The starting design is a 72-residue minibinder that lays its second and third helices against a bacterial target, ribosomal RNA small subunit methyltransferase D. All structures and effects described here are computational predictions, not measurements, and real binding may differ.

Target sequence: MRPSPGKVRETLFNWLQFETQGKTFLDLFSGSGALSFEALSRGAKQVTSVEKNTNAVHFLKQNKQLLKTDNLAIFKQDAFAFLNKKPKIPFDLILLDPPFNKNYLANALKLISKNDFIAIGGKIYIESEFEITMKFLKTHYLTKTNLSKQKKSGAVHYCLVETFI

Starting design: NEKEKEMEKALKEAAKEFKEMIKKSGSLSSEEKRYKLMRFFFSKWDQLREKFGPIASKFFFKLFRLLLPVIQ

This is the structural model for those sequences.
């Protein structure tokens, strides 16, 4: 399991500096919650964290209680099981930081688009071990997308994807 | 071992750094302190993972436990 460098997280929230306040986030592979808690600290209306690891979920719950926030929903669940259910309300931002070299991104993107997880005009953040291309997105995401931001830091590729429907 | 001793020294220095940061921040609400803890924790954790590599994973919860009392 590779770390998300602090520079990557800082860059993401600089990209989102006018798009975090009041928005709903889905953190599908949240781990101990680095991205989830950063989004909350910057004014996200709600963050939904999905994580199957017991120790990570325990840490998320402890820190939700410490922060005294009602704006974090925690699901101890497999990410794909979560994505196979239609959400009550689609998300403004979806954070995809799955374990590397497991080929999880393709299936996640397909399910997100198939089951209407993203709100109109919503964006998807992706961290990956390979460069995300428009060909990859067109192959695995069912509706129109655009790569609006893309960077690399060491072995980590990361990007922001715009959706339209 | 020597890397673990160096890591433990780094954790104590992080706690001292956080304590000074909280003191210098003046009048903070409990909510503001809790968010500063979370932001500092993950930032420092990223730095320690980069510096110490895989051995750092053994100290994830220890770092958090050293920082938490600073805001209580």
């Amino acid at each position: 399991m590779r770390p998300s460098p602090g520079k990557v997280r800082e860059t993401l929230f600089n990209w989102l500096q006018f798009e975090t306040q009041g928005k709903t986030f889905l953190d599908l592979f949240s781990g101990s919650g680095a991205l989830s808690f950063e989004a909350l600290s910057r004014g996200a209306k709600q963050v939904t964290s999905v994580e199957k690891n017991t120790n990570a979920v325990h840490f998320l719950k402890q820190n939700k209680q410490l922060l005294k926030t009602d704006n974090l929903a925690i699901f101890k669940q497999d990410a794909f099981a979560f994505l196979n259910k239609k959400p009550k309300i689609p998300f403004d931002l979806i954070l995809l930081d799955p374990p590397f070299n497991k080929n999880y991104l393709a299936n996640a993107l397909k399910l997100i688009s198939k089951n209407d997880f993203i709100a109109i005009g919503g964006k998807i953040y992706i961290e990956s071990e390979f460069e995300i291309t428009m060909k990859f997105l067109k192959t695995h995401y069912l509706t129109k997308t655009n790569l609006s931001k893309q960077k690399k830091s060491g072995a980590v590729h990361y990007c922001l994807v715009e959706t339209f429907i | 071992n020597e890397k673990e001793k160096e890591m433990e020294k780094a954790l104590k220095e992080a706690a001292k750094e956080f304590k000074e940061m909280i003191k210098k921040s003046g009048s903070l609400s409990s909510e503001e302190k809790r968010y500063k803890l979370m932001r500092f924790f993950f930032s420092k954790w990223d730095q320690l993972r980069e510096k110490f590599g895989p051995i750092a994973s053994k100290f994830f919860f220890k770092l958090f436990r050293l920082l938490l009392p600073v805001i209580q």

The binder's second helix reaches from target P5, G6 and R9, across the surface around target F37, to target L66, L67 and K68. Its third helix lies along the target helix bearing F59, N63 and L66. Each step makes one or more replacements in the running best, which at first is the starting design.

## Step 1: Y35T+D46Q

Binder Y35 rests against target L40, S41 and L67, while binder D46 touches target P5, hydrogen bonds to the G6 backbone and forms a salt bridge with R9. The model predicts greatly impaired binding for Y35T+D46Q. It cannot place the variant reliably. Losing the ring, the charge or both could be responsible.

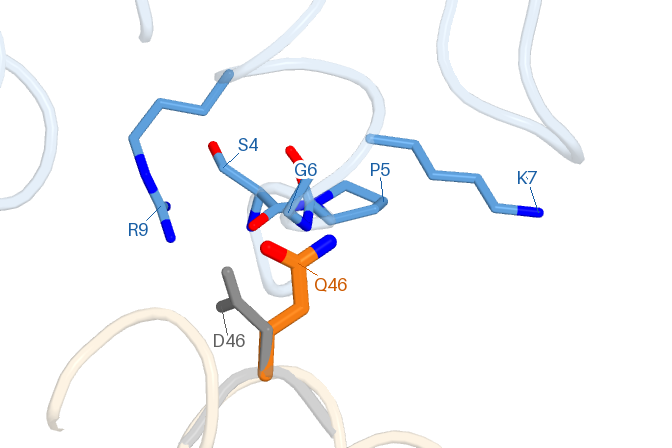
D46Q overlaid on the earlier pose, with the old side chain gray, the new one orange, and target S4, P5, G6, K7 and R9 blue. Only one of the repeated predictions is pictured each time, with dashes for its possible hydrogen bonds; some don't hold up in repeat predictions, and the text doesn't count them.

## Step 2: F42A

Binder F42 sits against target S32, G33, A34 and F37, and its backbone hydrogen bonds to target R9. If you make F42A, predicted binding goes down sharply. No dependable pose emerges, but a methyl group is probably too small to cover the surface that the ring occupies.

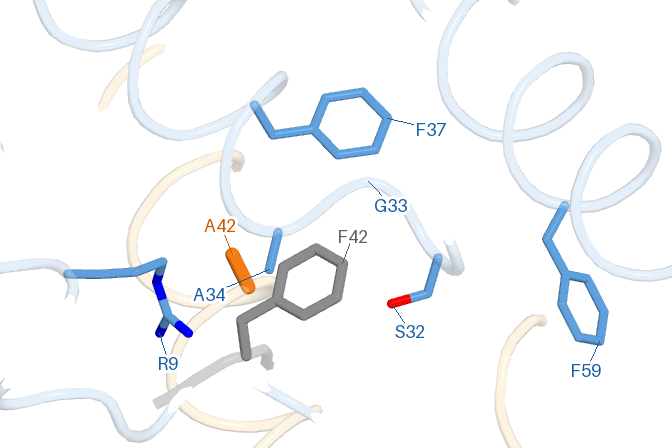
F42A beside target R9, S32, G33, A34, F37 and F59.

## Step 3: F64A

On the binder's third helix, F64 contacts target F59 and N63. The computed change in binding for F64A is a decrease. The variant's placement is uncertain, though alanine plausibly leaves a gap against this target helix.

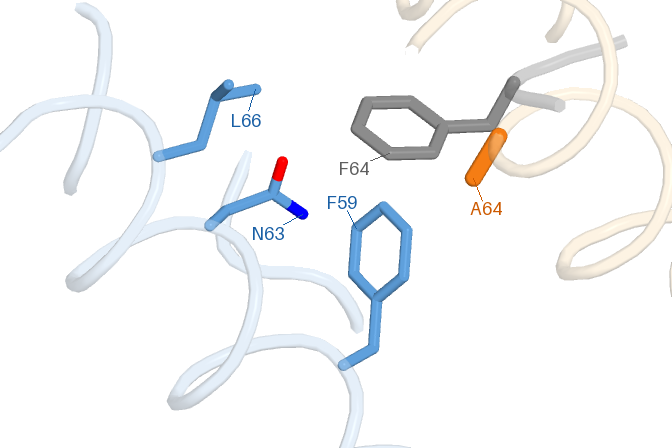
F64A near target F59, N63 and L66.

## Step 4: F41K+F42L

Binder F41 leans on target F59, and neighboring F42 covers target S32, G33, A34 and F37. It would seem that F41K+F42L leaves predicted affinity lower. The model settles on no clear arrangement. A charge beside target F59 and a smaller side chain at binder position 42 might each weaken the packing.

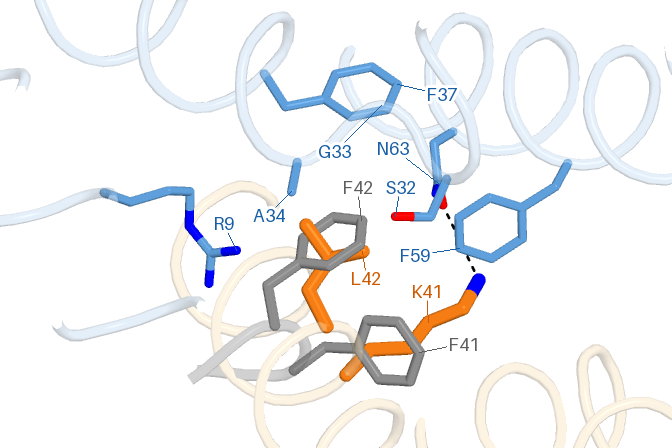
F41K+F42L with nearby target residues, including S32, A34, F37 and F59.

## Step 5: F60S

Binder F60 spans target S32 and F59 from the third helix. For F60S, the model reports impaired binding. The new contacts are unresolved, but small, polar serine is unlikely to bridge the target's loop and helix as the ring does.

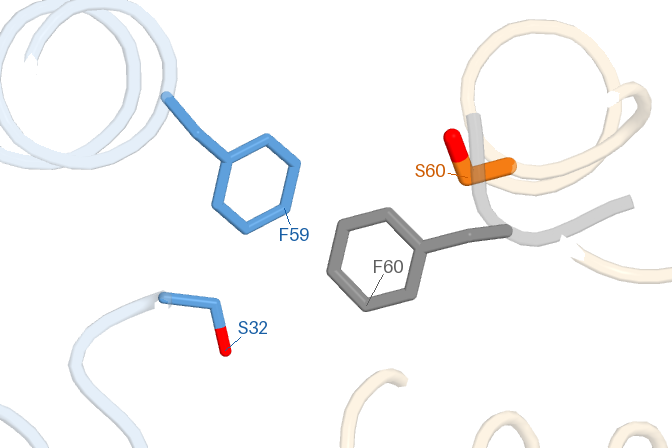
F60S beside target S32 and F59.

## Step 6: R34N+F41Y

Binder R34 lies along target L66, L67 and K68 and hydrogen bonds to the L66 backbone; binder F41 meets target F59. If you make R34N+F41Y, binding is expected to go down. Without a trustworthy pose, the effect of the shorter asparagine cannot be separated from that of tyrosine's added hydroxyl.

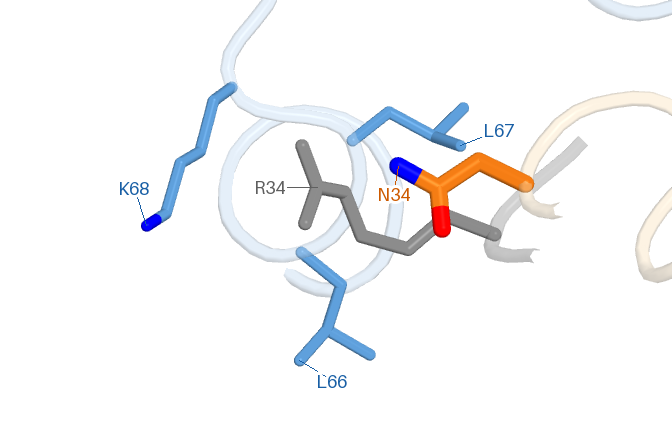
R34N near target L66, L67 and K68.

## Step 7: Y35L+F64L

Binder Y35 touches target L40, S41 and L67, and binder F64 touches target F59 and N63. The predicted effect of Y35L+F64L on binding is a decrease. How the variant sits is unclear. Leucine keeps both sites hydrophobic, so shape may matter at one or both.

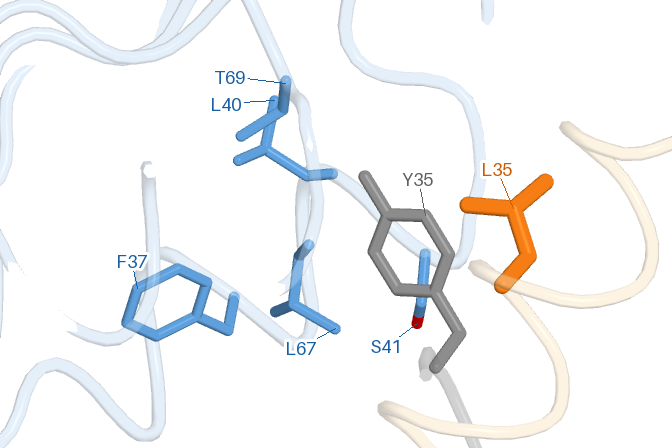
Y35L among target F37, L40, S41, L67 and T69.

## Step 8: Y35K+R39K

Binder R39 forms a salt bridge with target E38 and a hydrogen bond with S41, close to the like charge of target R42. One turn away, binder Y35 meets target L40, S41 and L67. Y35K+R39K appears to leave modelled affinity far lower. No reliable pose results. Lysine may suit the target leucines poorly at position 35, and may not reproduce arginine's bonding geometry at 39.

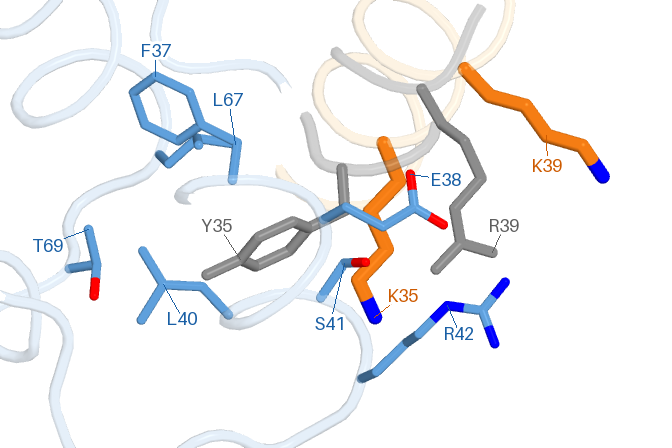
Y35K+R39K facing target residues including E38, L40, S41, R42 and L67.

## Step 9: M38K+R49Y

Binder M38 nestles among target F37, N63 and L67, whereas binder R49 has no consistent partner. The prediction for M38K+R49Y is severely impaired binding. The geometry is uncertain. Burying a charge in methionine's largely hydrophobic site is a plausible cause, although this step does not isolate it.

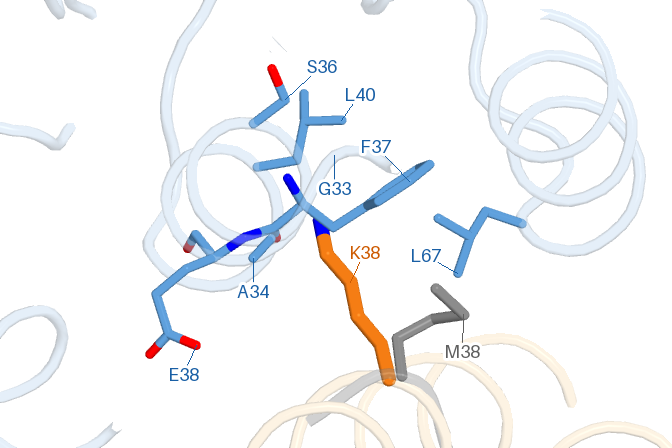
M38K overlaid on the earlier pose, near target residues including A34, F37, E38 and L67.

## Step 10: D46E

Binder D46 engages target P5, the G6 backbone and R9. If you make D46E, predicted binding stays about where it was. Glutamate preserves these interactions, and binder F42 gains contact with target F59. The site seems to accept a carboxylate at either length. The replacement is not carried forward.

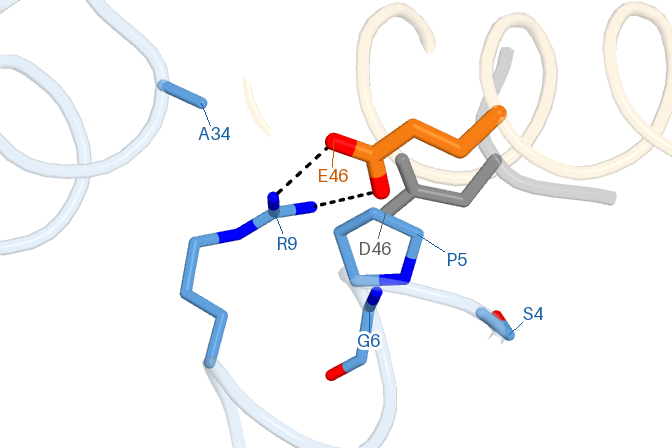
D46E beside target S4, P5, G6, R9 and A34.

## Step 11: Y35K

Here binder Y35, which lies on target L40, S41 and L67, changes alone. The computed change in binding for Y35K is a decrease. The pose is again unresolved, and a charge beside the leucines may be unwelcome. The drop is smaller than in step 8, suggesting that R39K adds a cost there. The starting design remains the running best.

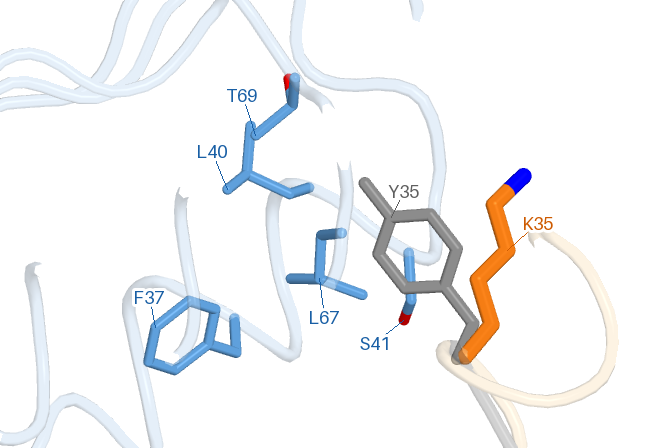
Y35K overlaid on the earlier pose, with target F37, L40, S41, L67 and T69.

## Step 12: R34G

Binder R34 bonds to the target L66 backbone and touches L66, L67 and K68, which puts its positive charge near that of K68. It would seem that R34G leaves predicted affinity higher. Glycine only grazes target L66 and L67, and binder F42 loses contact with target F37, so added packing does not explain the gain. Relief of repulsion or crowding might. Asparagine also removes the charge in step 6, but is bulkier than glycine and comes with F41Y. The R34G variant becomes the running best.

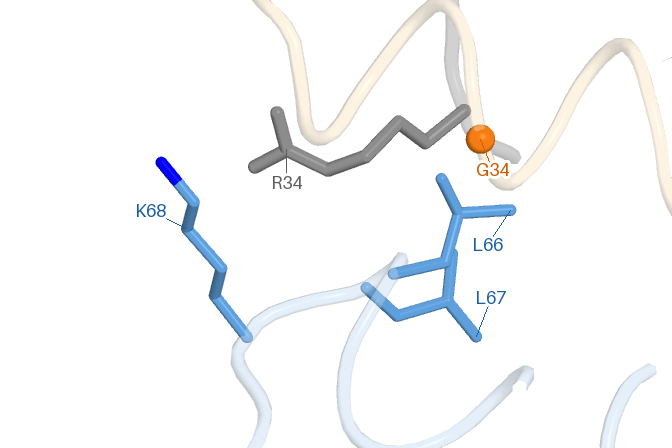
R34G near target L66, L67 and K68.

## Step 13: M38I+F64H

In the running best, binder M38 contacts target F37, F59, N63 and L67, and binder F64 contacts target F59 and N63. The model predicts greatly improved binding for M38I+F64H. Binder I38 retains target F37, N63 and L67. Binder H64 sits against target F59, Q62 and N63 and hydrogen bonds to N63, while binder L37 now reaches target L66.

Histidine may help by offering a polar partner while keeping a flat ring, which the alanine and leucine of steps 3 and 7 lack. Isoleucine may fill its site with less flexibility than methionine. Neither can be credited alone, and both are carried forward.

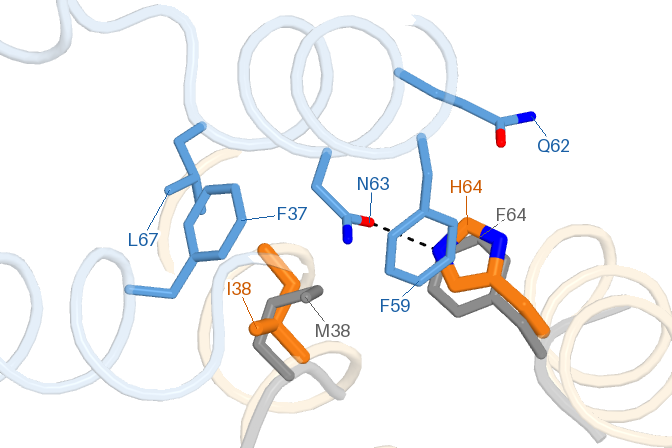
M38I+F64H against target F37, F59, Q62, N63 and L67.

## Step 14: I38A+L68A

Binder I38 fits among target F37, N63 and L67, and binder L68, on the third helix, rests on target L66. If you make I38A+L68A, predicted binding falls steeply. A38 keeps only target F37, and A68 hardly reaches target L66. Binder S30, L37 and H64 lose their respective contacts with target K68, L66 and Q62. Binder F42 and Q72 pick up target F59 and L66, apparently too little to offset the thinner hydrophobic packing.

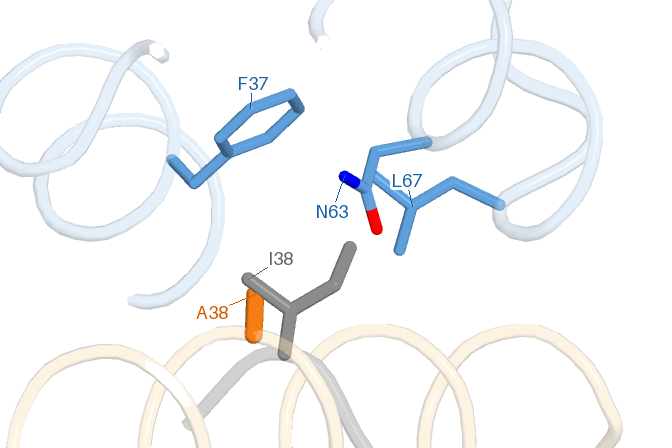
I38A beside target F37, N63 and L67.

## Step 15: W45F

Binder W45, on the second helix, makes no lasting contact with the target. The computed change in binding for W45F is essentially none. Phenylalanine makes no lasting contact either, which probably explains the indifference. The running best keeps W45.

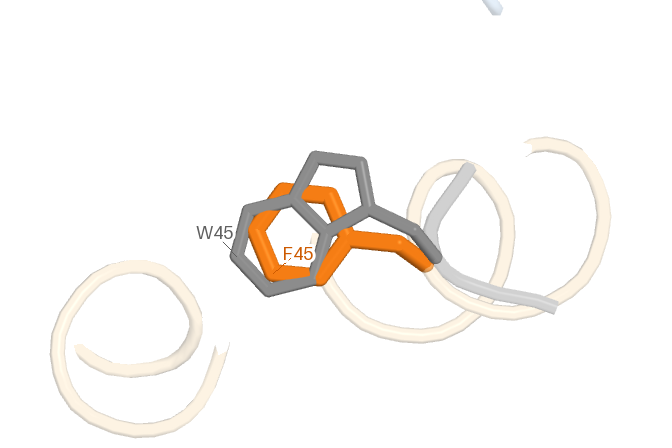
W45F, with no target residue close enough to draw.

## Step 16: R49Y

In the running best, binder R49 just brushes target P3, S4 and P5. R49Y seems to leave predicted affinity about where it was. Tyrosine meets target R2 and binder W45 gains target P3, while binder F42 loses target G33, so the changes may cancel. R49Y is not kept. Its neutrality points toward M38K as the problem in step 9, though the surrounding design differs.

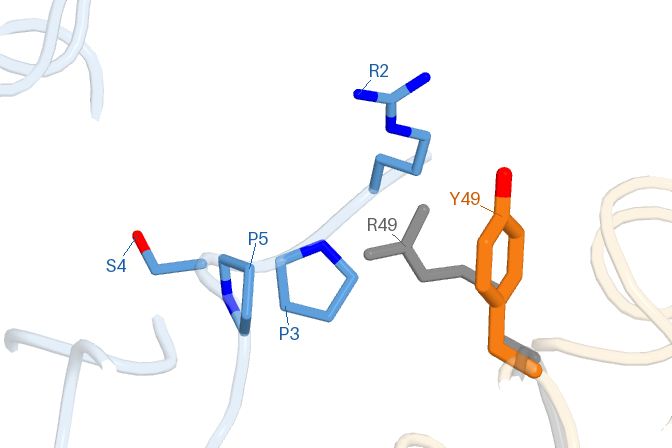
R49Y near target R2, P3, S4 and P5.

## Step 17: Y35A+R39K

Binder Y35 still covers target L40, S41 and L67, and binder R39 still bonds to target E38 and S41, near R42. For Y35A+R39K, the model reports improved binding. A35 and K39 only skim target L67 and E38 respectively, while binder F42 regains target F37.

The contacts do not readily explain this gain. Less bulk at position 35 may let the helix settle without the charge that lysine brings there. Because R39K also appears in step 8, its effect may depend on its neighbors. Both replacements enter the running best.

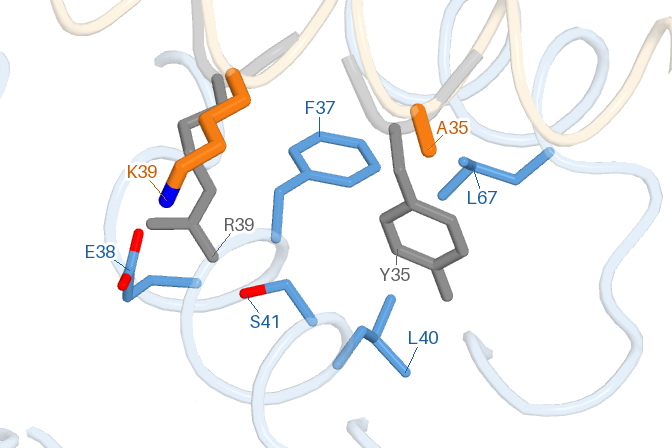
Y35A+R39K facing target F37, E38, L40, S41 and L67.

## Step 18: F42E+F60Q

Binder F42 now lies on target S32, A34 and F37, and binder F60 on target M1, S32 and F59. If you make F42E+F60Q, binding is expected to drop a long way. E42 touches only target A34, Q60 hydrogen bonds to target S32, and binder F61 gains target N55. The new polar bond seems a poor exchange for aromatic packing, consistent with steps 2 and 5. Neither replacement is kept.

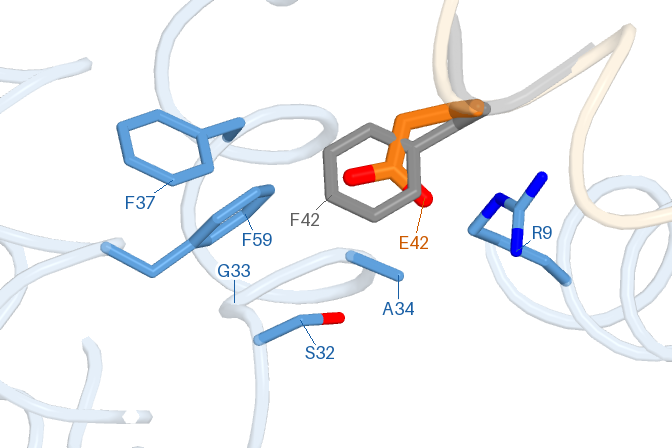
F42E beside target R9, S32, G33, A34, F37 and F59.

## The final design and what the target wants

The best design overall comes from step 17 and carries R34G+Y35A+M38I+R39K+F64H. Its predicted binding is far better than that of the starting design, and its interface is modelled with confidence.

Final design: NEKEKEMEKALKEAAKEFKEMIKKSGSLSSEEKGAKLIKFFFSKWDQLREKFGPIASKFFFKLHRLLLPVIQ

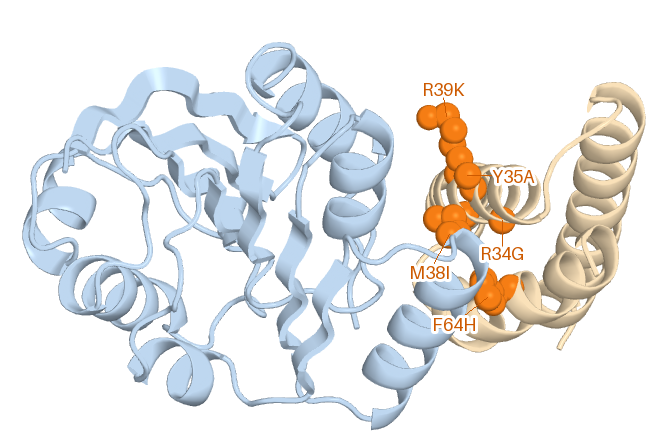
The whole final complex, with the target pale blue, the binder pale orange and the side chains that differ from the start as orange spheres.

The predictions favor an aromatic center, with binder F42 over target S32, A34 and F37, and binder F41, F60 and F61 around target F59. Single replacements support F42 and F60, whereas F41 changes only in pairs and F61 is untested. Beside this center, they favor a substantial hydrophobic side chain such as isoleucine at binder position 38, leucines at 37 and 68 against target L66, and a ring at 64, where histidine can also bond to target N63. At binder position 46, either aspartate or glutamate pairs with target R9.

At binder positions 34 and 35, the best modelled design uses glycine and alanine, the latter alongside K39, so a large side chain is not necessarily useful just because it touches the target. Positions 45 and 49 seem to matter little for the replacements tried. The predictions argue against swapping the central rings for small or flexible polar side chains, trimming positions 38 and 68 together, and putting lysine against hydrophobic target surface at 35, or probably at 38 and 41.